Designing a minibinder against a Streptomyces DUF6197 family protein

The site on this DUF6197 family protein from Streptomyces poses a problem of mixed chemistry. Its helices and loops present leucine, tryptophan and tyrosine side chains, which tend to favor burial, among arginines and acidic residues, which need water or a polar partner. A binder has to accommodate both. The structures here are all computed, and every statement about binding is inferred from them, with nothing measured.

Target sequence: MTPEEIDSQARQALLDAAEVIGRDGWHQGAYYSGHTYGPEADGTEAALHAPVCAIGSIRRALWGEACVPLRIWGSPQVRVALHAEKLLGDHVGACVPDWNDKRERTAEDVILAMKQTAHGE

Starting binder, 64 residues: MKKYLILKIELKSGDIYYIYFYREGDEYVILITNDKEEVTISDTDLDEVIDINMFFILDVLRYQ

The predicted pose of the binder on its target:
Amino acid sequence: MTPEEIDSQARQALLDAAEVIGRDGWHQGAYYSGHTYGPEADGTEAALHAPVCAIGSIRRALWGEACVPLRIWGSPQVRVALHAEKLLGDHVGACVPDWNDKRERTAEDVILAMKQTAHGE
Amino acid sequence: MKKYLILKIELKSGDIYYIYFYREGDEYVILITNDKEEVTISDTDLDEVIDINMFFILDVLRYQ
């Protein structure tokens, strides 16, 4: 993929991630509500539909899970997800997981930031 | 060709990842393995391979 294709897909992934948060709910403190240590739980029906943080929503938009199965680290999709995270972080002026997890943060803040980032605002 | 073990990550769960580095032609390769599966990350640009590998490490450690 070219850098332009990655950028375009990352911006679309941010729009799709905003829709994921609206559909499934928003979470702080983990990639999804009920996240455990280990990949076996990440693919269960409960995990696939649980509320997600900003990063988890981008991932669910791209490959259906809030975490990264090992096989995905070798794919072009992980490069799209990382670029989306970078774009969002640049927009909000902070490390995305830390920004998501601020006590005063709301789901609406995250959805708006994703839309603004996707549109180059 | 020889794969160089560069990192071992042991999680609180007892899960272990091994990370290897090597070259294959003009590509730089990171191989990540555990007991069950493996993945390769490769590119002609070393910085891309290093960056993705670093994100993998940070991702598995963030909520330990």
């Amino acid at each position: 993929m070219t850098p332009e294709e990655i950028d375009s897909q990352a911006r679309q992934a941010l729009l799709d991630a905003a829709e994921v948060i609206g559909r499934d709910g928003w979470h702080q403190g983990a990639y999804y509500s009920g996240h455990t240590y280990g990949p076996e739980a990440d693919g269960t029906e409960a995990a696939l539909h649980a509320p997600v943080c900003a990063i988890g929503s981008i991932r669910r938009a791209l490959w259906g899970e809030a975490c990264v199965p090992l096989r995905i680290w070798g794919s072009p999709q992980v490069r799209v997800a990382l670029h989306a995270e970078k774009l969002l972080g640049d927009h909000v002026g902070a490390c995305v997981p830390d920004w998501n997890d601020k006590r005063e943060r709301t789901a609406e803040d995250v959805i708006l930031a994703m839309k603004q980032t996707a549109h180059g605002e | 060709m020889k794969k160089y073990l560069i990192l071992k990550i042991e999680l609180k769960s007892g899960d272990i990842y091994y990370i290897y580095f090597y070259r294959e032609g003009d590509e730089y390769v990171i191989l990540i393995t555990n007991d069950k599966e493996e993945v390769t990350i490769s590119d002609t640009d070393l910085d891309e391979v290093i960056d993705i590998n670093m994100f993998f490490i940070l991702d598995v450690l963030r909520y330990q």

Each candidate is made from and compared with the template, the leading design at that point. The starting binder is the first template.

Q: What happens when the binder takes Glu37Met and Arg62Glu together?

A: Predicted binding is far weaker. In the template, Glu37 sits in a loop against target Leu70, and Arg62, on the helix, rests on target Pro97. The candidate cannot be placed reliably, so its contacts are unknown. A glutamate at position 62 might be repelled by nearby target Asp98, but either mutation could be responsible. Both are dropped.

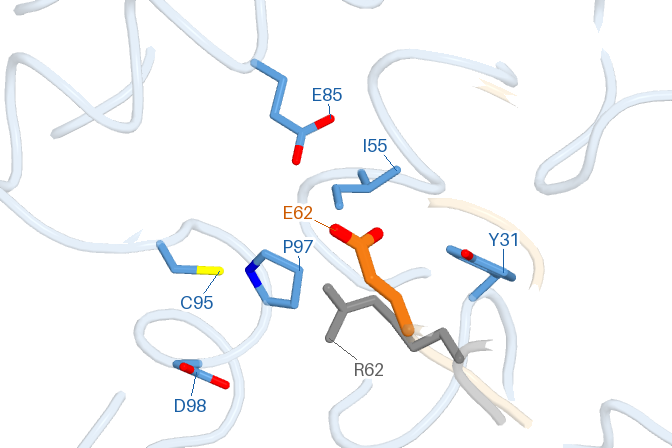
Arg62Glu near target Tyr31, Pro97 and Asp98, with the old side chain in gray, the new one in orange and target residues in blue. Here and below, any dashes link polar atoms that lie close in one sampled model; the text goes by what most predictions agree on, which may be fewer bonds.

Q: What does Val39Thr do on the binder's fourth strand?

A: Predicted binding is about the same. Valine touches target Leu70, Arg71 and Trp73, whereas threonine, similar in shape but more polar, keeps only Leu70. Binder Tyr63 also loses a backbone hydrogen bond with target Tyr37. These losses appear to cost little, and the template stays as it is.

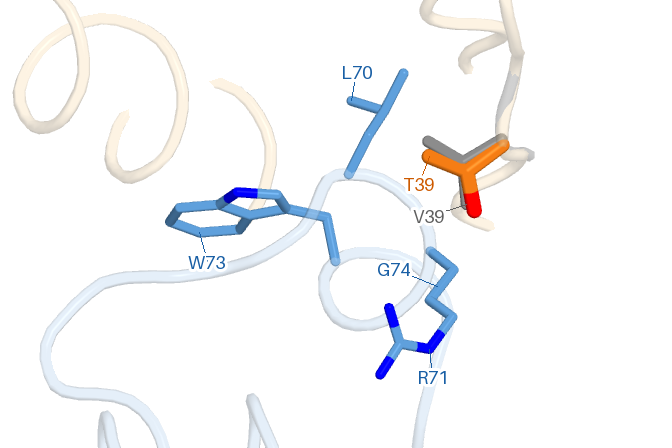
Val39Thr beside target Leu70, Arg71, Trp73 and Gly74.

Q: How does Phe56Val, in the binder's helix, fare?

A: The predicted effect is strongly negative. The template's phenylalanine lies against target Leu70 and Trp73, and with valine the model finds no dependable arrangement of the two proteins. A short, branched side chain probably cannot cover the nonpolar surface that the ring does. Phe56 is retained.

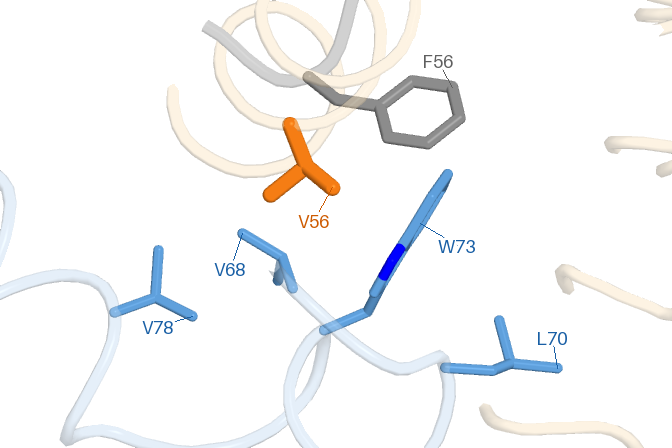
Phe56Val among target Val68, Leu70, Trp73 and Val78.

Q: What comes of pairing Asp15Ile with Ser42Arg?

A: Predicted binding is stronger. On the binder's second strand, Asp15 only grazes target Gly38 and Pro39, while isoleucine settles against Pro39, a natural partner for a nonpolar side chain. On the fourth strand, position 42 makes a backbone hydrogen bond with target Arg79 as either serine or arginine. Binder Tyr63 loses its backbone bond with target Tyr37.

The proline contact is a plausible source of the gain, but neither mutation is tested alone. Both enter the template.

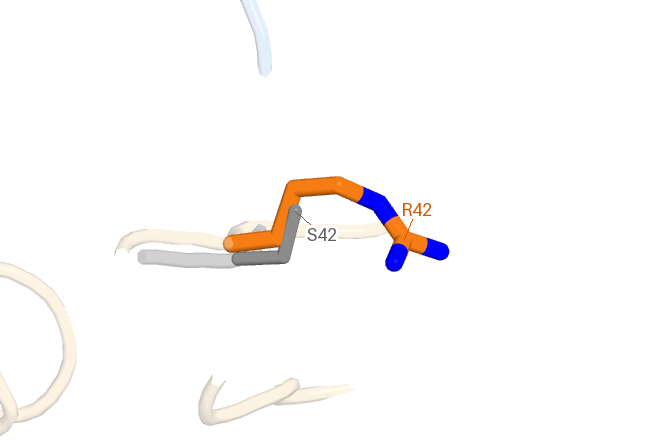
Ser42Arg, with no target residue near enough to be drawn.

Q: Next is Ile52Arg in the binder's helix. What is the result?

A: The predicted effect is negative. Isoleucine leans on target Trp73 and Arg79. Arginine keeps both contacts, reaches target Val78 and hydrogen bonds to the Trp73 backbone, but it also brings a positive charge close to Arg79. Elsewhere, binder Arg42 loses its backbone bond with Arg79, and binder Tyr63 regains its bond with target Tyr37. Charge repulsion may outweigh the added contacts, and the template keeps Ile52.

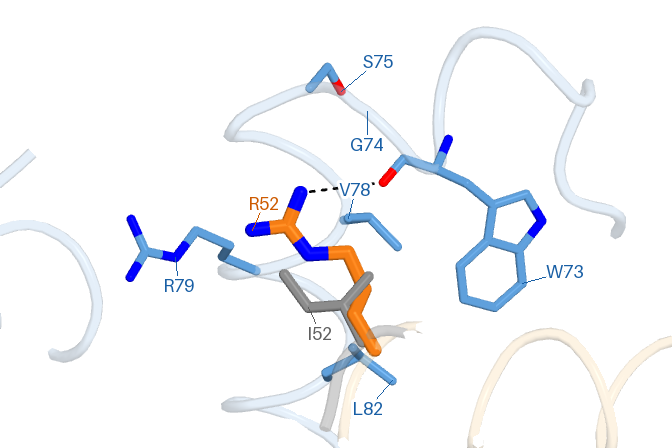
Ile52Arg near target Trp73, Val78, Arg79 and Leu82.

Q: What does Val39Thr do now that the template carries Ile15 and Arg42?

A: Again, predicted binding hardly moves. Threonine holds on to target Leu70 and gives up Arg71 and Trp73. This time binder Ile41 also loses contact with target Trp73, and binder Arg62 with target Tyr31. Position 39 seems to tolerate a small polar group in both backgrounds, though with no gain, so valine stays.

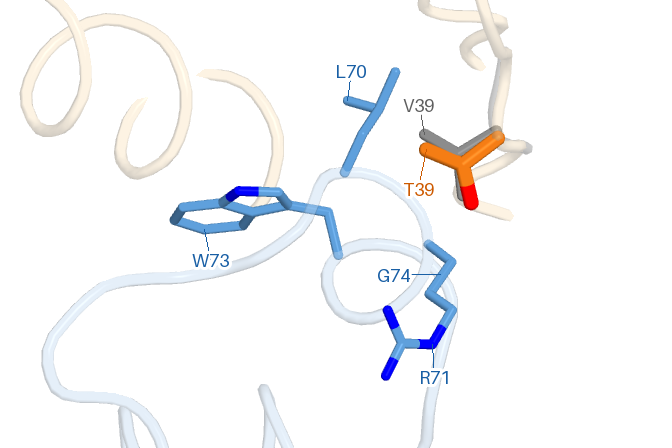
Val39Thr in the updated template, with target Leu70, Arg71, Trp73 and Gly74.

Q: What follows from Tyr28Phe on the binder's third strand?

A: The predicted effect is neutral. Neither residue makes a lasting contact with the target, so removing the hydroxyl presumably leaves the interface undisturbed. The mutation is not carried forward.

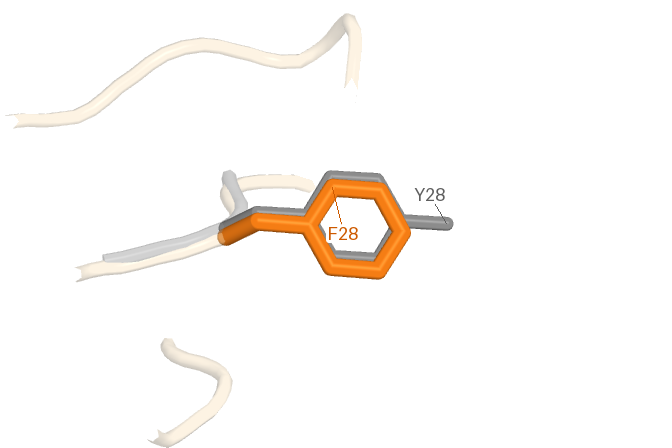
Tyr28Phe, which has no target residue within drawing range.

Q: How does the binder respond to Phe56Ile?

A: This candidate's predicted binding is much weaker. As with valine, no trustworthy complex emerges, and nothing can be said about what replaces the ring's contacts with target Leu70 and Trp73. Isoleucine is strongly hydrophobic, so that property alone does not seem sufficient. Both replacements lack the broad aromatic face, and both branch next to the backbone, which is less favorable in a helix. The template is unchanged.

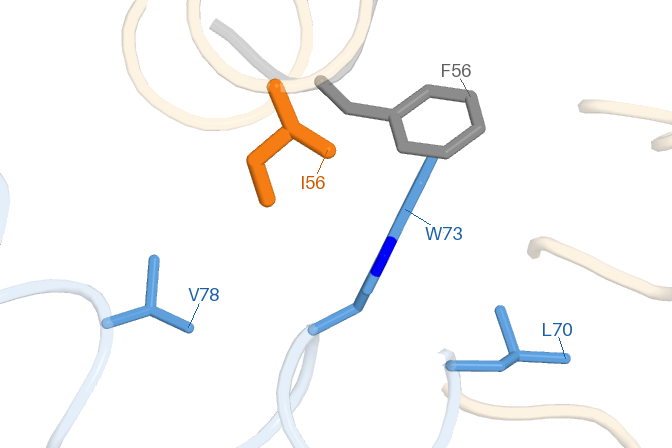
Phe56Ile facing target Leu70, Trp73 and Val78.

Q: What if the binder's loop takes Glu37Asp?

A: There is no real change in predicted binding. Glutamate rests against target Leu70, while aspartate, one carbon shorter and still negative, only brushes it. Close contact at this spot appears dispensable. Glu37 remains in the template.

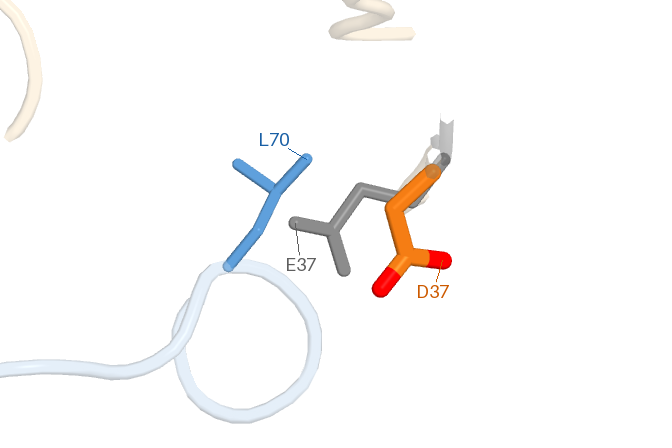
Glu37Asp next to target Leu70.

Q: And what if the same position takes Glu37Ala?

A: Here predicted binding is weaker. Alanine also trades glutamate's contact with target Leu70 for a glancing one, so the contacts do not explain why it differs from aspartate. The acidic group may matter, perhaps through the loop's shape or a longer-range attraction to the target. That would fit the earlier methionine candidate too, although its second mutation clouds the comparison. Alanine is set aside.

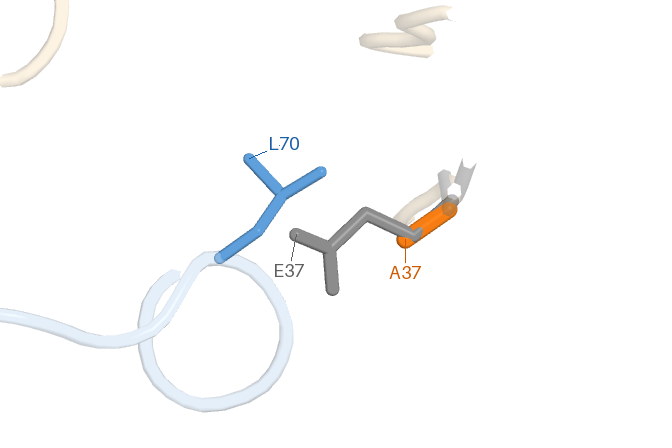
Glu37Ala alongside target Leu70.

Q: What is the effect of Tyr63Trp, in the loop at the binder's end?

A: Predicted binding stays roughly level. Tyrosine lies over target Gly29, Ala30 and Tyr31. Tryptophan covers the same residues and hydrogen bonds to the Gly29 backbone, and it adds both a contact and a backbone hydrogen bond with target Tyr37. Either aromatic ring seems to suit this patch, and the extra interactions bring no clear predicted benefit. The template keeps tyrosine.

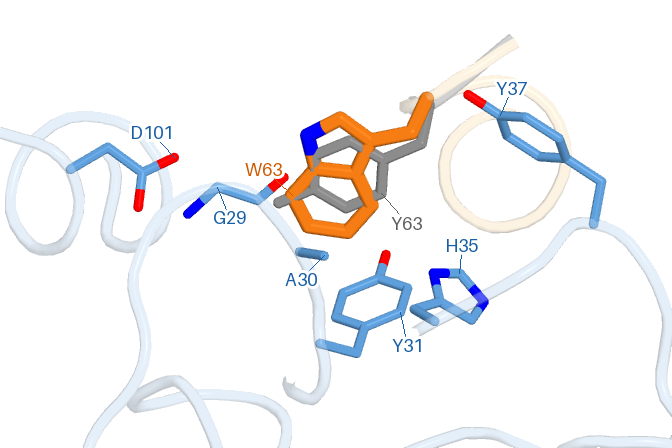
Tyr63Trp with target Gly29, Ala30, Tyr31, Tyr37 and Asp101.

Q: Where does Ile41Val, on the binder's fourth strand, lead?

A: It makes little difference to predicted binding. Isoleucine presses on target Trp73, and the shorter valine merely skims Trp73, Gly74 and Arg79. Meanwhile binder Ser13 meets target Tyr37, and binder Arg62 leaves target Tyr31 and forms a salt bridge with target Asp98. The lost contact may be minor, or these shifts may offset it. Ile41 stays.

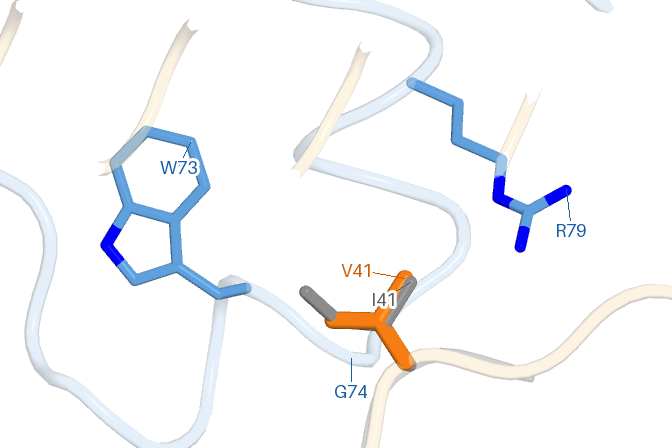
Ile41Val near target Trp73, Gly74 and Arg79.

Q: How do Glu37Lys and Asp59Glu perform in combination?

A: Their predicted effect is heavily negative. In the template, Glu37 touches target Leu70. Asp59, on the binder's helix, forms a salt bridge with target Arg59, makes side-chain and backbone hydrogen bonds with target Tyr31, and contacts target Trp73. The candidate's placement is too uncertain to show what survives.

Lysine reverses the loop residue's charge, while glutamate keeps the charge at position 59 but extends it, possibly too far for that network. The two effects cannot be separated, and neither mutation is kept.

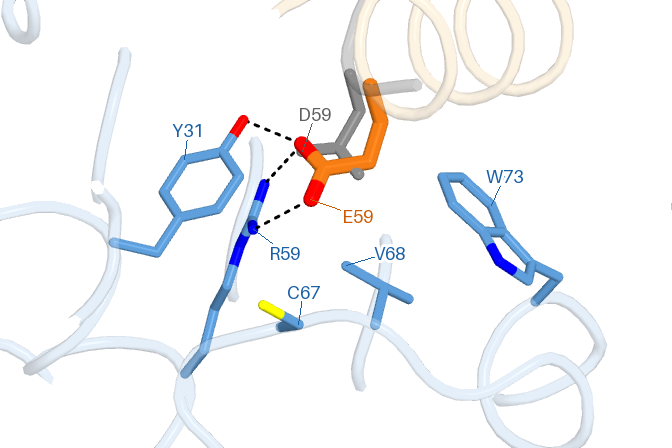
Asp59Glu among target Tyr31, Arg59, Val68 and Trp73.

Q: What about Val39Ile with Asp43Ser, both on the binder's fourth strand?

A: Predicted binding is weaker by a wide margin. Like valine, Ile39 touches target Leu70 and Arg71, but it exchanges Trp73 for Gly74. Asp43 forms a salt bridge with target Arg79, whereas serine makes no persistent contact. Binder Arg42 also loses its backbone bond with Arg79, and a new salt bridge between binder Arg62 and target Asp98 does not make up the difference.

Losing hold of Arg79 is a reasonable explanation, though the bulkier isoleucine could contribute. The template takes neither mutation.

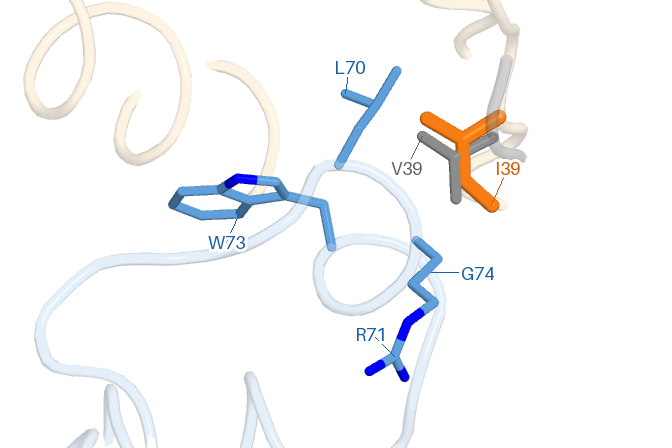
Val39Ile against target Leu70, Arg71, Trp73 and Gly74.

Q: What does Asp59Ile do on its own?

A: The predicted effect is sharply negative, and the model gives no credible docking for the candidate. Isoleucine might seem a match for target Trp73, but its side chain can supply neither aspartate's salt bridge with target Arg59 nor its hydrogen bond with target Tyr31. This single mutation suggests that the spot needs a polar partner despite its aromatic surroundings. Asp59 is retained.

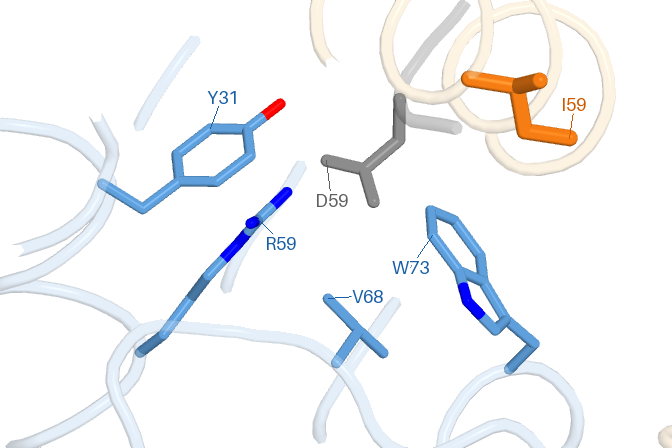
Asp59Ile laid onto the template's pose, with target Tyr31, Arg59, Val68 and Trp73.

Q: What happens with Phe55Ala in the binder's helix?

A: The predicted effect is positive. Phenylalanine contacts target Trp73 and Leu82, and alanine still reaches both. Binder Arg62 moves off target Tyr31 and gains a salt bridge with target Asp98, but the same shift accompanies Ile41Val without benefit, so the contacts do not fully explain the gain. Alanine favors helices, and its small size may let this one sit more comfortably against the target. The mutation joins the template.

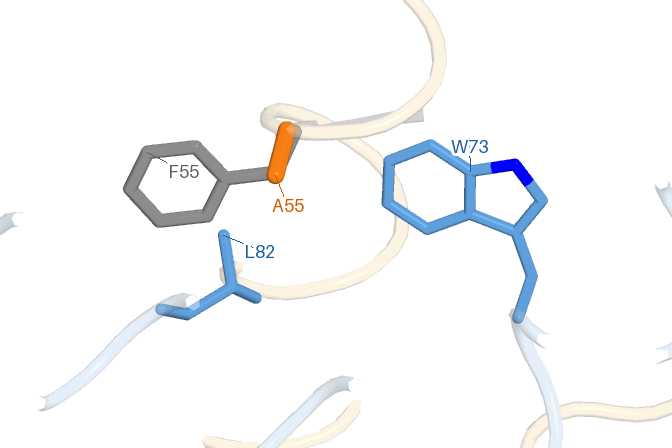
Phe55Ala beside target Trp73 and Leu82.

That candidate is the best design overall. It carries Asp15Ile, Ser42Arg and Phe55Ala, its interface is modelled with confidence, and its predicted binding is far stronger than the starting binder's.

Final binder: MKKYLILKIELKSGIIYYIYFYREGDEYVILITNDKEEVTIRDTDLDEVIDINMAFILDVLRYQ

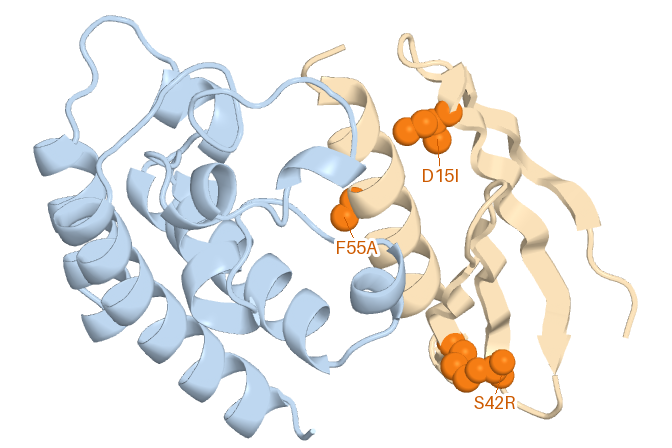
The final complex, with the target in pale blue, the binder in pale orange and the side chains that differ from the start as orange spheres.

For this target, the predictions favor a binder helix with phenylalanine at position 56 against target Leu70 and Trp73, aspartate at 59 engaging target Arg59 and Tyr31, and a small alanine at 55. Near target Arg79 they favor uncharged Ile52 and probably acidic Asp43, which binder Glu48 joins in salt bridging to that arginine in the final model. An acidic residue suits binder position 37. Ile15 against target Pro39 and Arg42 are supported only as a pair. There is more latitude at binder positions 39 (valine or threonine), 41 (isoleucine or valine) and 63 (tyrosine or tryptophan).

The predictions argue against valine or isoleucine at binder position 56, a nonpolar residue at 59, alanine at 37, and a positive charge at 52, where it crowds target Arg79.